# Mutating a minibinder against an HPr phosphocarrier protein

The binder in this post covers a mostly helical face of an HPr family phosphocarrier protein from Atopobiaceae. That surface combines exposed nonpolar side chains, including methionine and isoleucine, with a positively charged arginine and some polar loop residues.

The target sequence: MYSETVTVVNPAGLHARPAALLATKANEYGCAVRIKNVTKGGDAKDAKSMIAVMTAQVSLGNEVEVSAEGDAERRAVEALVAFIASGCGE

The starting binder, 73 residues with three helices: SNFFEELAEFARKMGLSDEQIKKAEKAAIREVEEEEERARRRGGDRAAWDREFDERFFRKMIKKLKRAAKRRQ

Here is the predicted structure of the unmutated complex.
């Protein structure tokens, strides 16, 4: 398992559009990928499901922990952290 | 309102697999994006479309999840 944290920069947080783009990016990897709102707490969510991501209620400035377990776990986490840091394609 | 908690609850009640839900999500997003592009080409109010993205996505998701649940029978 590999994990990193990153701060969300989207003004409306991980609302539907950035959550959808994040889930699409996560689905490019075969390993298990999860995201946890470190700022608000709660359980890690399946990063490959837009709905699950949105239940984490991630707001602007929240820190999230991206974790992956399986083949290419480090590459998956590094790619997703970079994607989140850039605003999830917004 | 919290559309996304409603979607999560609805999907749980329908007994859909994560794969079925992810497939529906991808299709719904694609459809909303296509509608936004068409509206953009017609000179529509871009800001209104941005504000309503979540609601349009929610409506499409509900329809897709209902169809998927029917096919399980």
């Amino acid at each position: 398992m590999y994990s990193e944290t990153v701060t969300v920069v989207n003004p409306a947080g991980l609302h539907a559009r950035p959550a959808a783009l994040l889930a699409t990016k996560a689905n490019e990897y075969g390993c298990a990928v999860r995201i946890k709102n470190v700022t608000k707490g709660g359980d890690a969510k399946d990063a490959k499901s837009m709905i699950a991501v949105m239940t984490a209620q991630v707001s602007l400035g929240n820190e999230v922990e991206v974790s992956a377990e399986g083949d290419a776990e480090r590459r998956a986490v590094e790619a997703l952290v970079a994607f989140i840091a850039s605003g999830c394609g917004e | 309102s919290n559309f996304f908690e409603e979607l999560a609850e609805f999907a749980r009640k329908m007994g859909l697999s994560d794969e079925q839900i992810k497939k529906a999500e991808k299709a719904a997003i694609r459809e909303v994006e296509e509608e936004e592009e068409r509206a953009r080409r017609r000179g529509g109010d871009r800001a209104a479309w941005d504000r309503e993205f979540d609601e349009r996505f929610f409506r499409k998701m509900i329809k897709k999840l209902k169809r998927a649940a029917k096919r399980r029978q």

Every structure and binding outcome here is a computer prediction, untested at the bench. Each round mutates the best design so far and is compared with it. Mutations are always in the binder.

1. Is there any predicted binding benefit from E25->Y/E36->Y? None, the pair is a liability. In the starting design, these helix 2 glutamates meet different parts of the target: E25 lies against M50 and I51, and E36 forms a salt bridge with R17. The variant cannot be placed reliably, and neither tyrosine can be blamed individually.

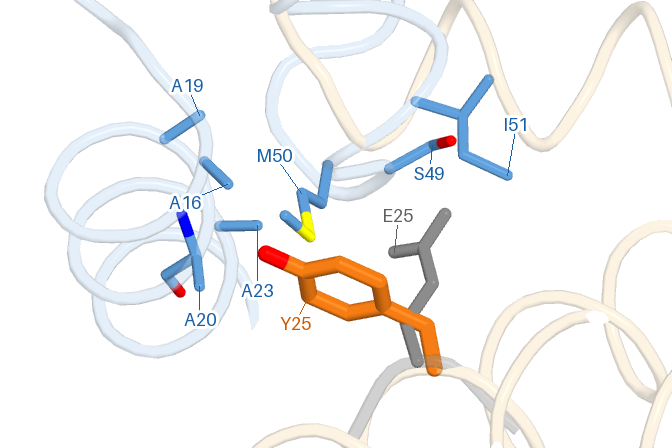
E25->Y overlaid on the earlier design's pose near target S49, M50 and I51, with the old side chain gray, the new one orange and target residues blue. Throughout, dashed lines are the polar contacts of just the one model drawn; the text goes by what most predictions agree on, which may be fewer bonds.

2. Does F53->M compromise predicted binding? No, it is an improvement, and we keep it. On helix 3, methionine touches target A16 and R17 just as phenylalanine did. Its flexible chain may fit there more comfortably, though the contacts don't show why. The gain comes despite binder R40 now sitting near the like-charged R17.

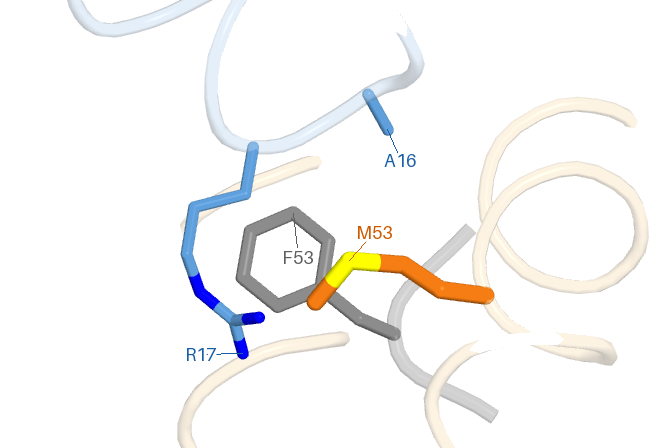
F53->M beside target A16 and R17.

3. Would E25->S strengthen the modelled grip? No, it weakens it. In the best design so far, E25 hydrogen bonds to target S49 and the backbone of M50 and I51. Serine still touches M50 and I51 but loses those bonds, probably because it is too short. Binder L7 also leaves I51, while F57 reaches it.

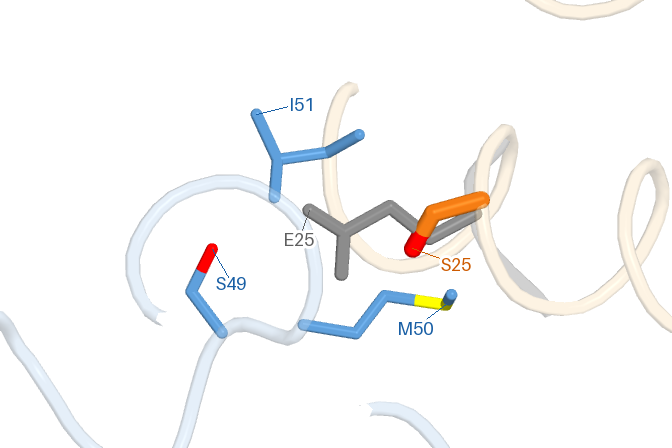
E25->S beside target S49, M50 and I51.

4. Might F4->Y/M53->Q be expected to bind more poorly? Yes, poorer binding is expected. On helix 1, tyrosine keeps phenylalanine's contact with target M54 and adds T55. The polar glutamine, however, only grazes H15, A16 and R17, and binder D50 loses its salt bridge to R17. That loosening is a plausible cause, but the mutations are not separated.

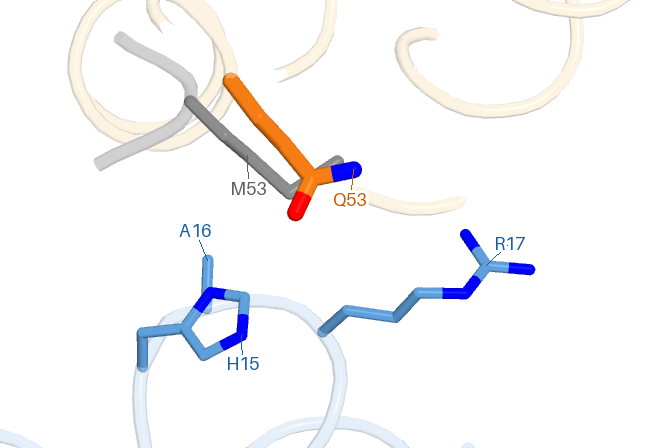
M53->Q beside target H15, A16 and R17.

5. Does E6->R bring any predicted benefit? No, it does harm. Neither side chain at this helix 1 position makes lasting contact with the target, yet the bridge from binder D50 to target R17 disappears. The charge reversal may act indirectly, in a way the contacts leave unexplained.

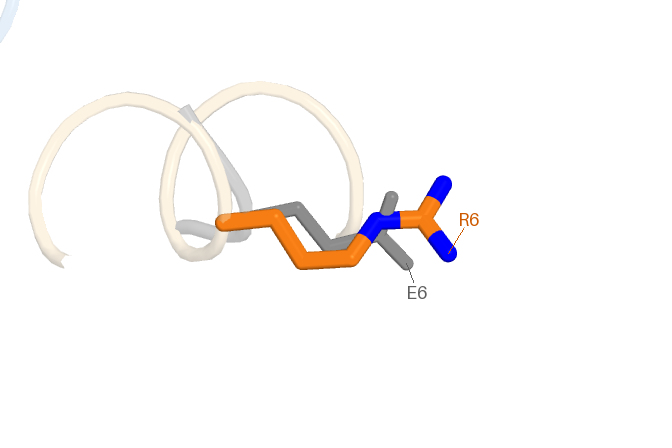
E6->R, with no target residue close enough to draw.

6. Does E25->L compromise computed binding? Yes, severely, and the model finds no dependable placement for the binder. Leucine might seem a natural partner for target M50 and I51, but its side chain cannot hydrogen bond to their backbone or to S49. That likely matters more than a nonpolar match.

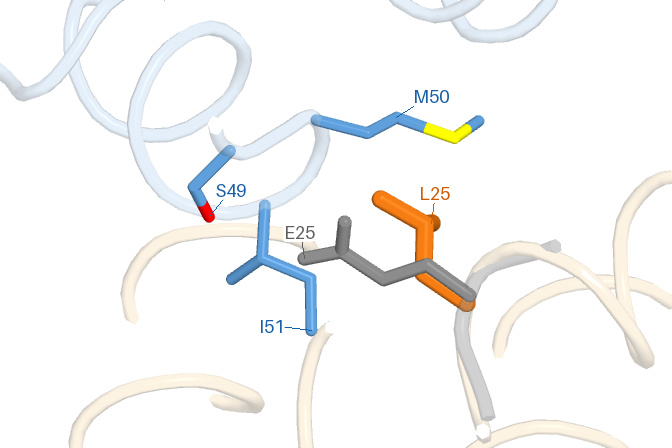
E25->L overlaid on the earlier design's pose near target S49, M50 and I51.

7. Would F57->V tighten the predicted grip? No, it loosens it. From helix 3, the phenylalanine rests against target M50 and M54. Valine keeps M50 and picks up A16 but loses M54, and probably covers this nonpolar patch less fully.

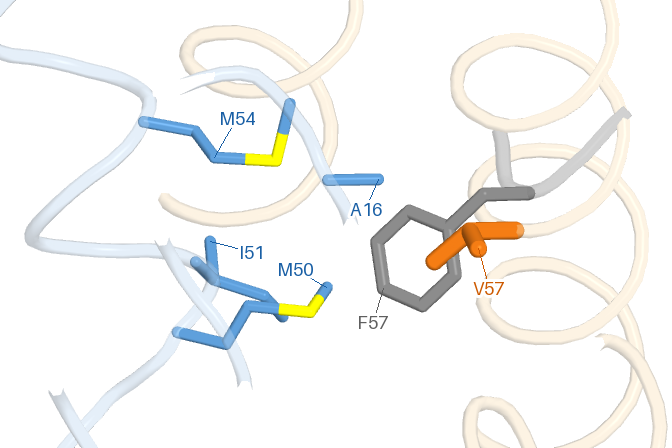
F57->V among target A16, M50, I51 and M54.

8. Should we expect M61->L/K64->F to bind more poorly? No, it should bind better, and both helix 3 mutations carry forward. Methionine touched target I51, whereas leucine reaches M50 as well. Position 64 has no consistent target contact before or after. Elsewhere, binder D54 gains a hydrogen bond to H15 and contact with A16, and F57 gains R17 while leaving M54. Binder I29 and M53 lose A16. Leucine's nonpolar fit is an appealing explanation, but neither mutation is tested alone.

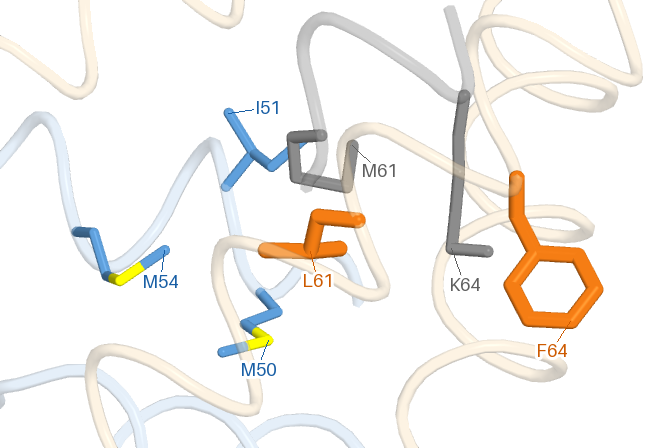
M61->L/K64->F, shown with target M50, I51 and M54.

9. Is any binding benefit predicted from E33->L/L61->Q? None, the pair is a major liability. On helix 2, E33 had no regular partner, and leucine merely brushes target L21. Glutamine at 61 keeps I51 but loses M50, and binder K22 slips off S49. A polar amide may suit this greasy patch badly, though either mutation could be responsible.

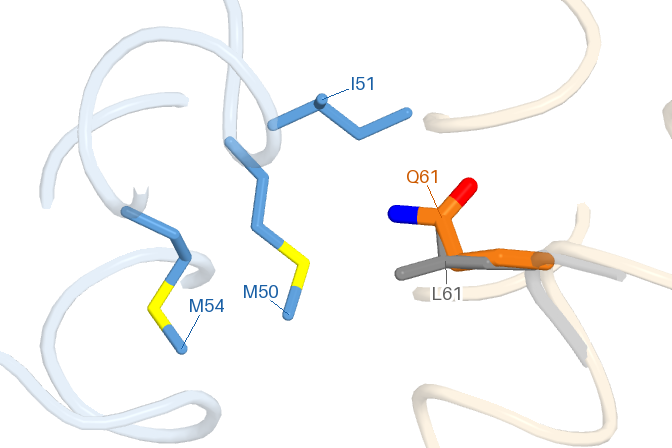
L61->Q beside target M50, I51 and M54.

10. Does K22->Y compromise modelled binding? Yes, badly. This helix 2 lysine forms a salt bridge with target D46 and leans against S49. With tyrosine, the binder's position becomes uncertain, suggesting that a neutral ring cannot replace a flexible positive charge at this loop.

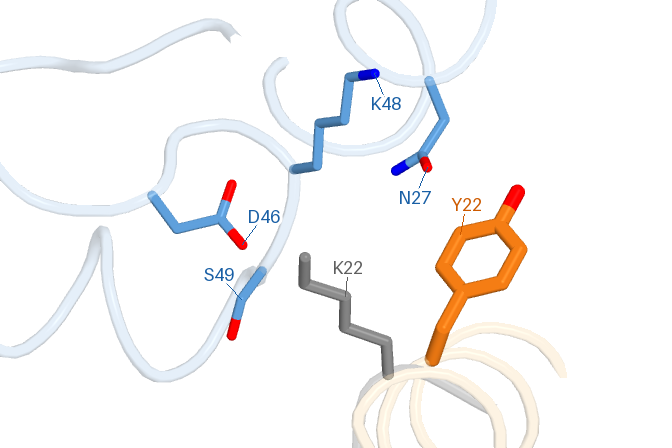
K22->Y near target D46, K48 and S49.

11. Would A8->Y strengthen the computed grip? No, it weakens it greatly. This helix 1 alanine only skims target I51 and T55. Tyrosine presses against I51, but binder L7 loses its own contact there, and D54 loses its packing against H15. The large ring may be crowding out a better arrangement.

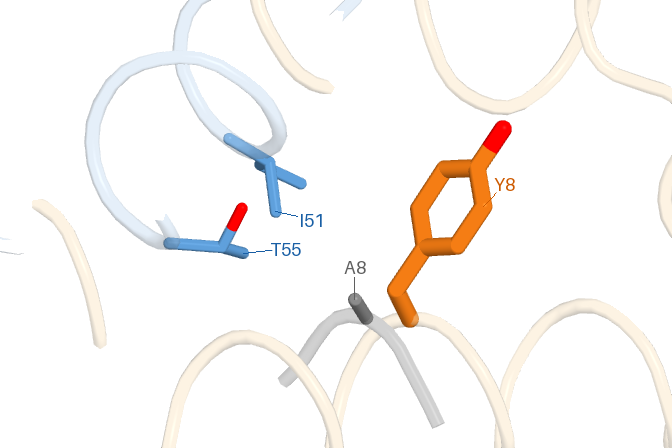
A8->Y beside target I51 and T55.

12. Might E25->K be expected to bind more poorly? Yes, much more poorly, with no trustworthy bound arrangement. Glutamate can accept hydrogen bonds from target S49 and the backbone NH groups of M50 and I51. Lysine's side chain can only donate them, a likely mismatch.

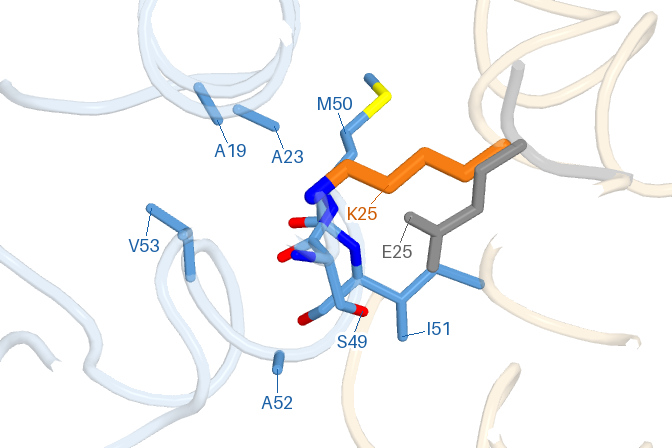
E25->K overlaid on the earlier design's pose near target S49, M50 and I51.

13. Does E5->N/E25->R offer any predicted benefit? No, it is a serious liability, and the binding position is again unresolved. The variant replaces both a helix 1 glutamate touching target T55 and the one bonded around S49. Arginine's result fits the other replacements at 25, though asparagine may contribute.

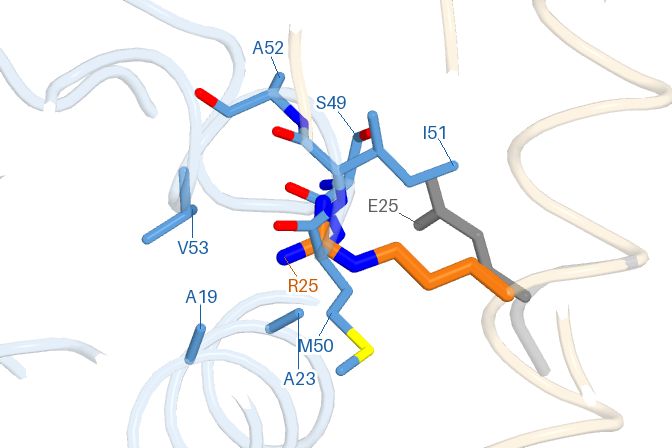
E25->R overlaid on the earlier design's pose near target S49, M50 and I51.

14. Does F4->W compromise predicted binding? No, it improves it, and the mutation stays. Phenylalanine touched target M54, while tryptophan spans both M54 and A16. The broader ring presumably covers more nonpolar surface, outweighing binder D54's lost packing against H15.

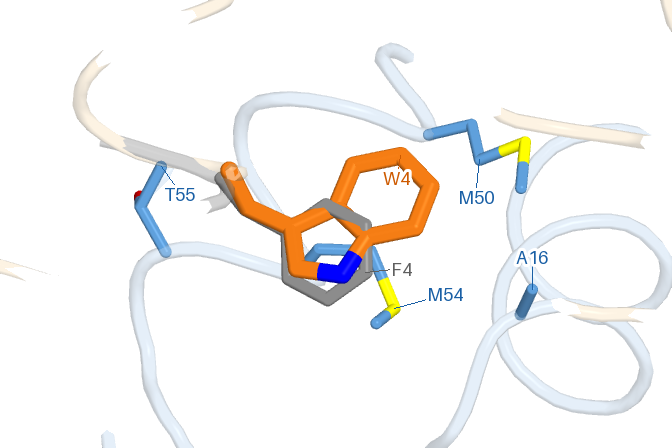
F4->W among target A16, M50, M54 and T55.

15. Would E36->D/L65->M strengthen the modelled grip? No, it weakens it sharply. The shorter aspartate still forms a salt bridge with target R17, and methionine on helix 3 grazes I51 as leucine did. The contacts neither account for the drop nor point to one mutation.

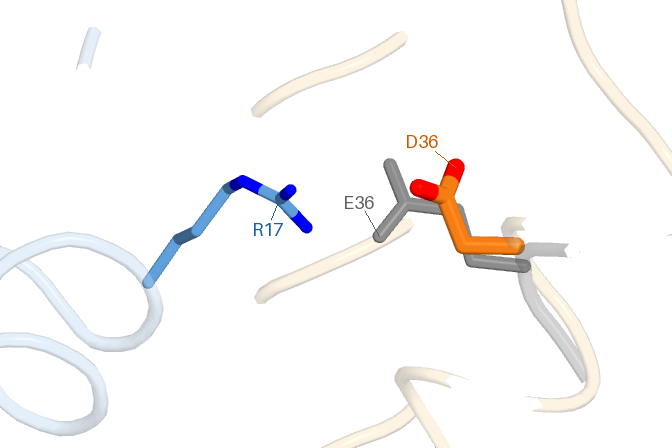
E36->D beside target R17.

16. Might F57->V be expected to bind more poorly in this updated design? Yes, far more poorly. F57 now lies across target A16, R17, A20 and M50, and valine retains only A16 and M50. The ring's wider role may explain why shrinking it costs more than in round 7.

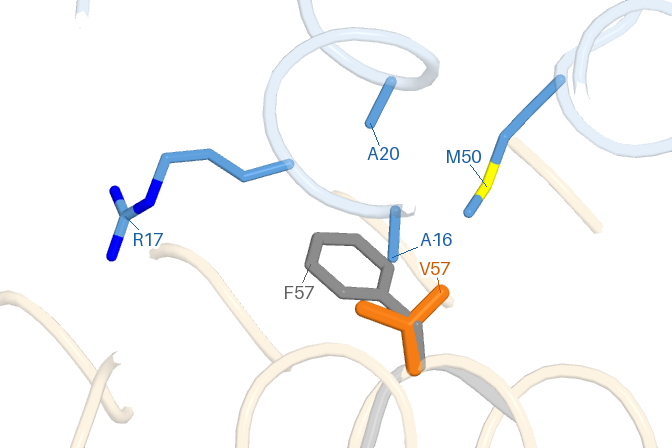
F57->V among target A16, R17, A20 and M50.

The best design overall comes from round 14 and carries F4->W/F53->M/M61->L/K64->F. It is predicted to bind far better than the starting design, with a confidently modelled interface.

Its sequence: SNFWEELAEFARKMGLSDEQIKKAEKAAIREVEEEEERARRRGGDRAAWDREMDERFFRKLIKFLKRAAKRRQ

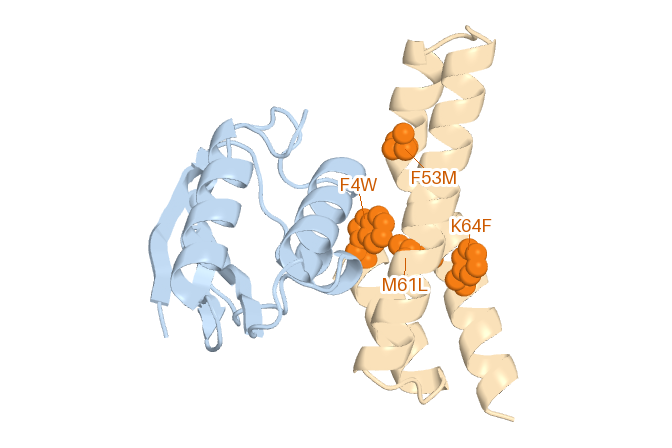
The final complex, with the target pale blue, the binder pale orange and side chains that differ from the start as orange spheres.

So what does this target want? The predictions favor nonpolar coverage of its A16, A20, M50, I51 and M54. The binder supplies that with large aromatics at W4 and F57, supported by L7, I29 and L61, while flexible M53 lies against target R17.

They also favor well-placed charges. Binder E25 hydrogen bonds to target S49 and the backbone of M50 and I51, and every variant replacing it fares worse. Binder K22 pairs with target D46, E36 and D50 pair with R17, and D54 hydrogen bonds to H15 and the backbone of A16.

The models argue against replacing E25, shrinking F57, putting a bulky ring at 8 or 22, or reversing the charge at 6. Glutamine at 53 or 61 and aspartate at 36 also look unfavorable, though each is seen only alongside another mutation.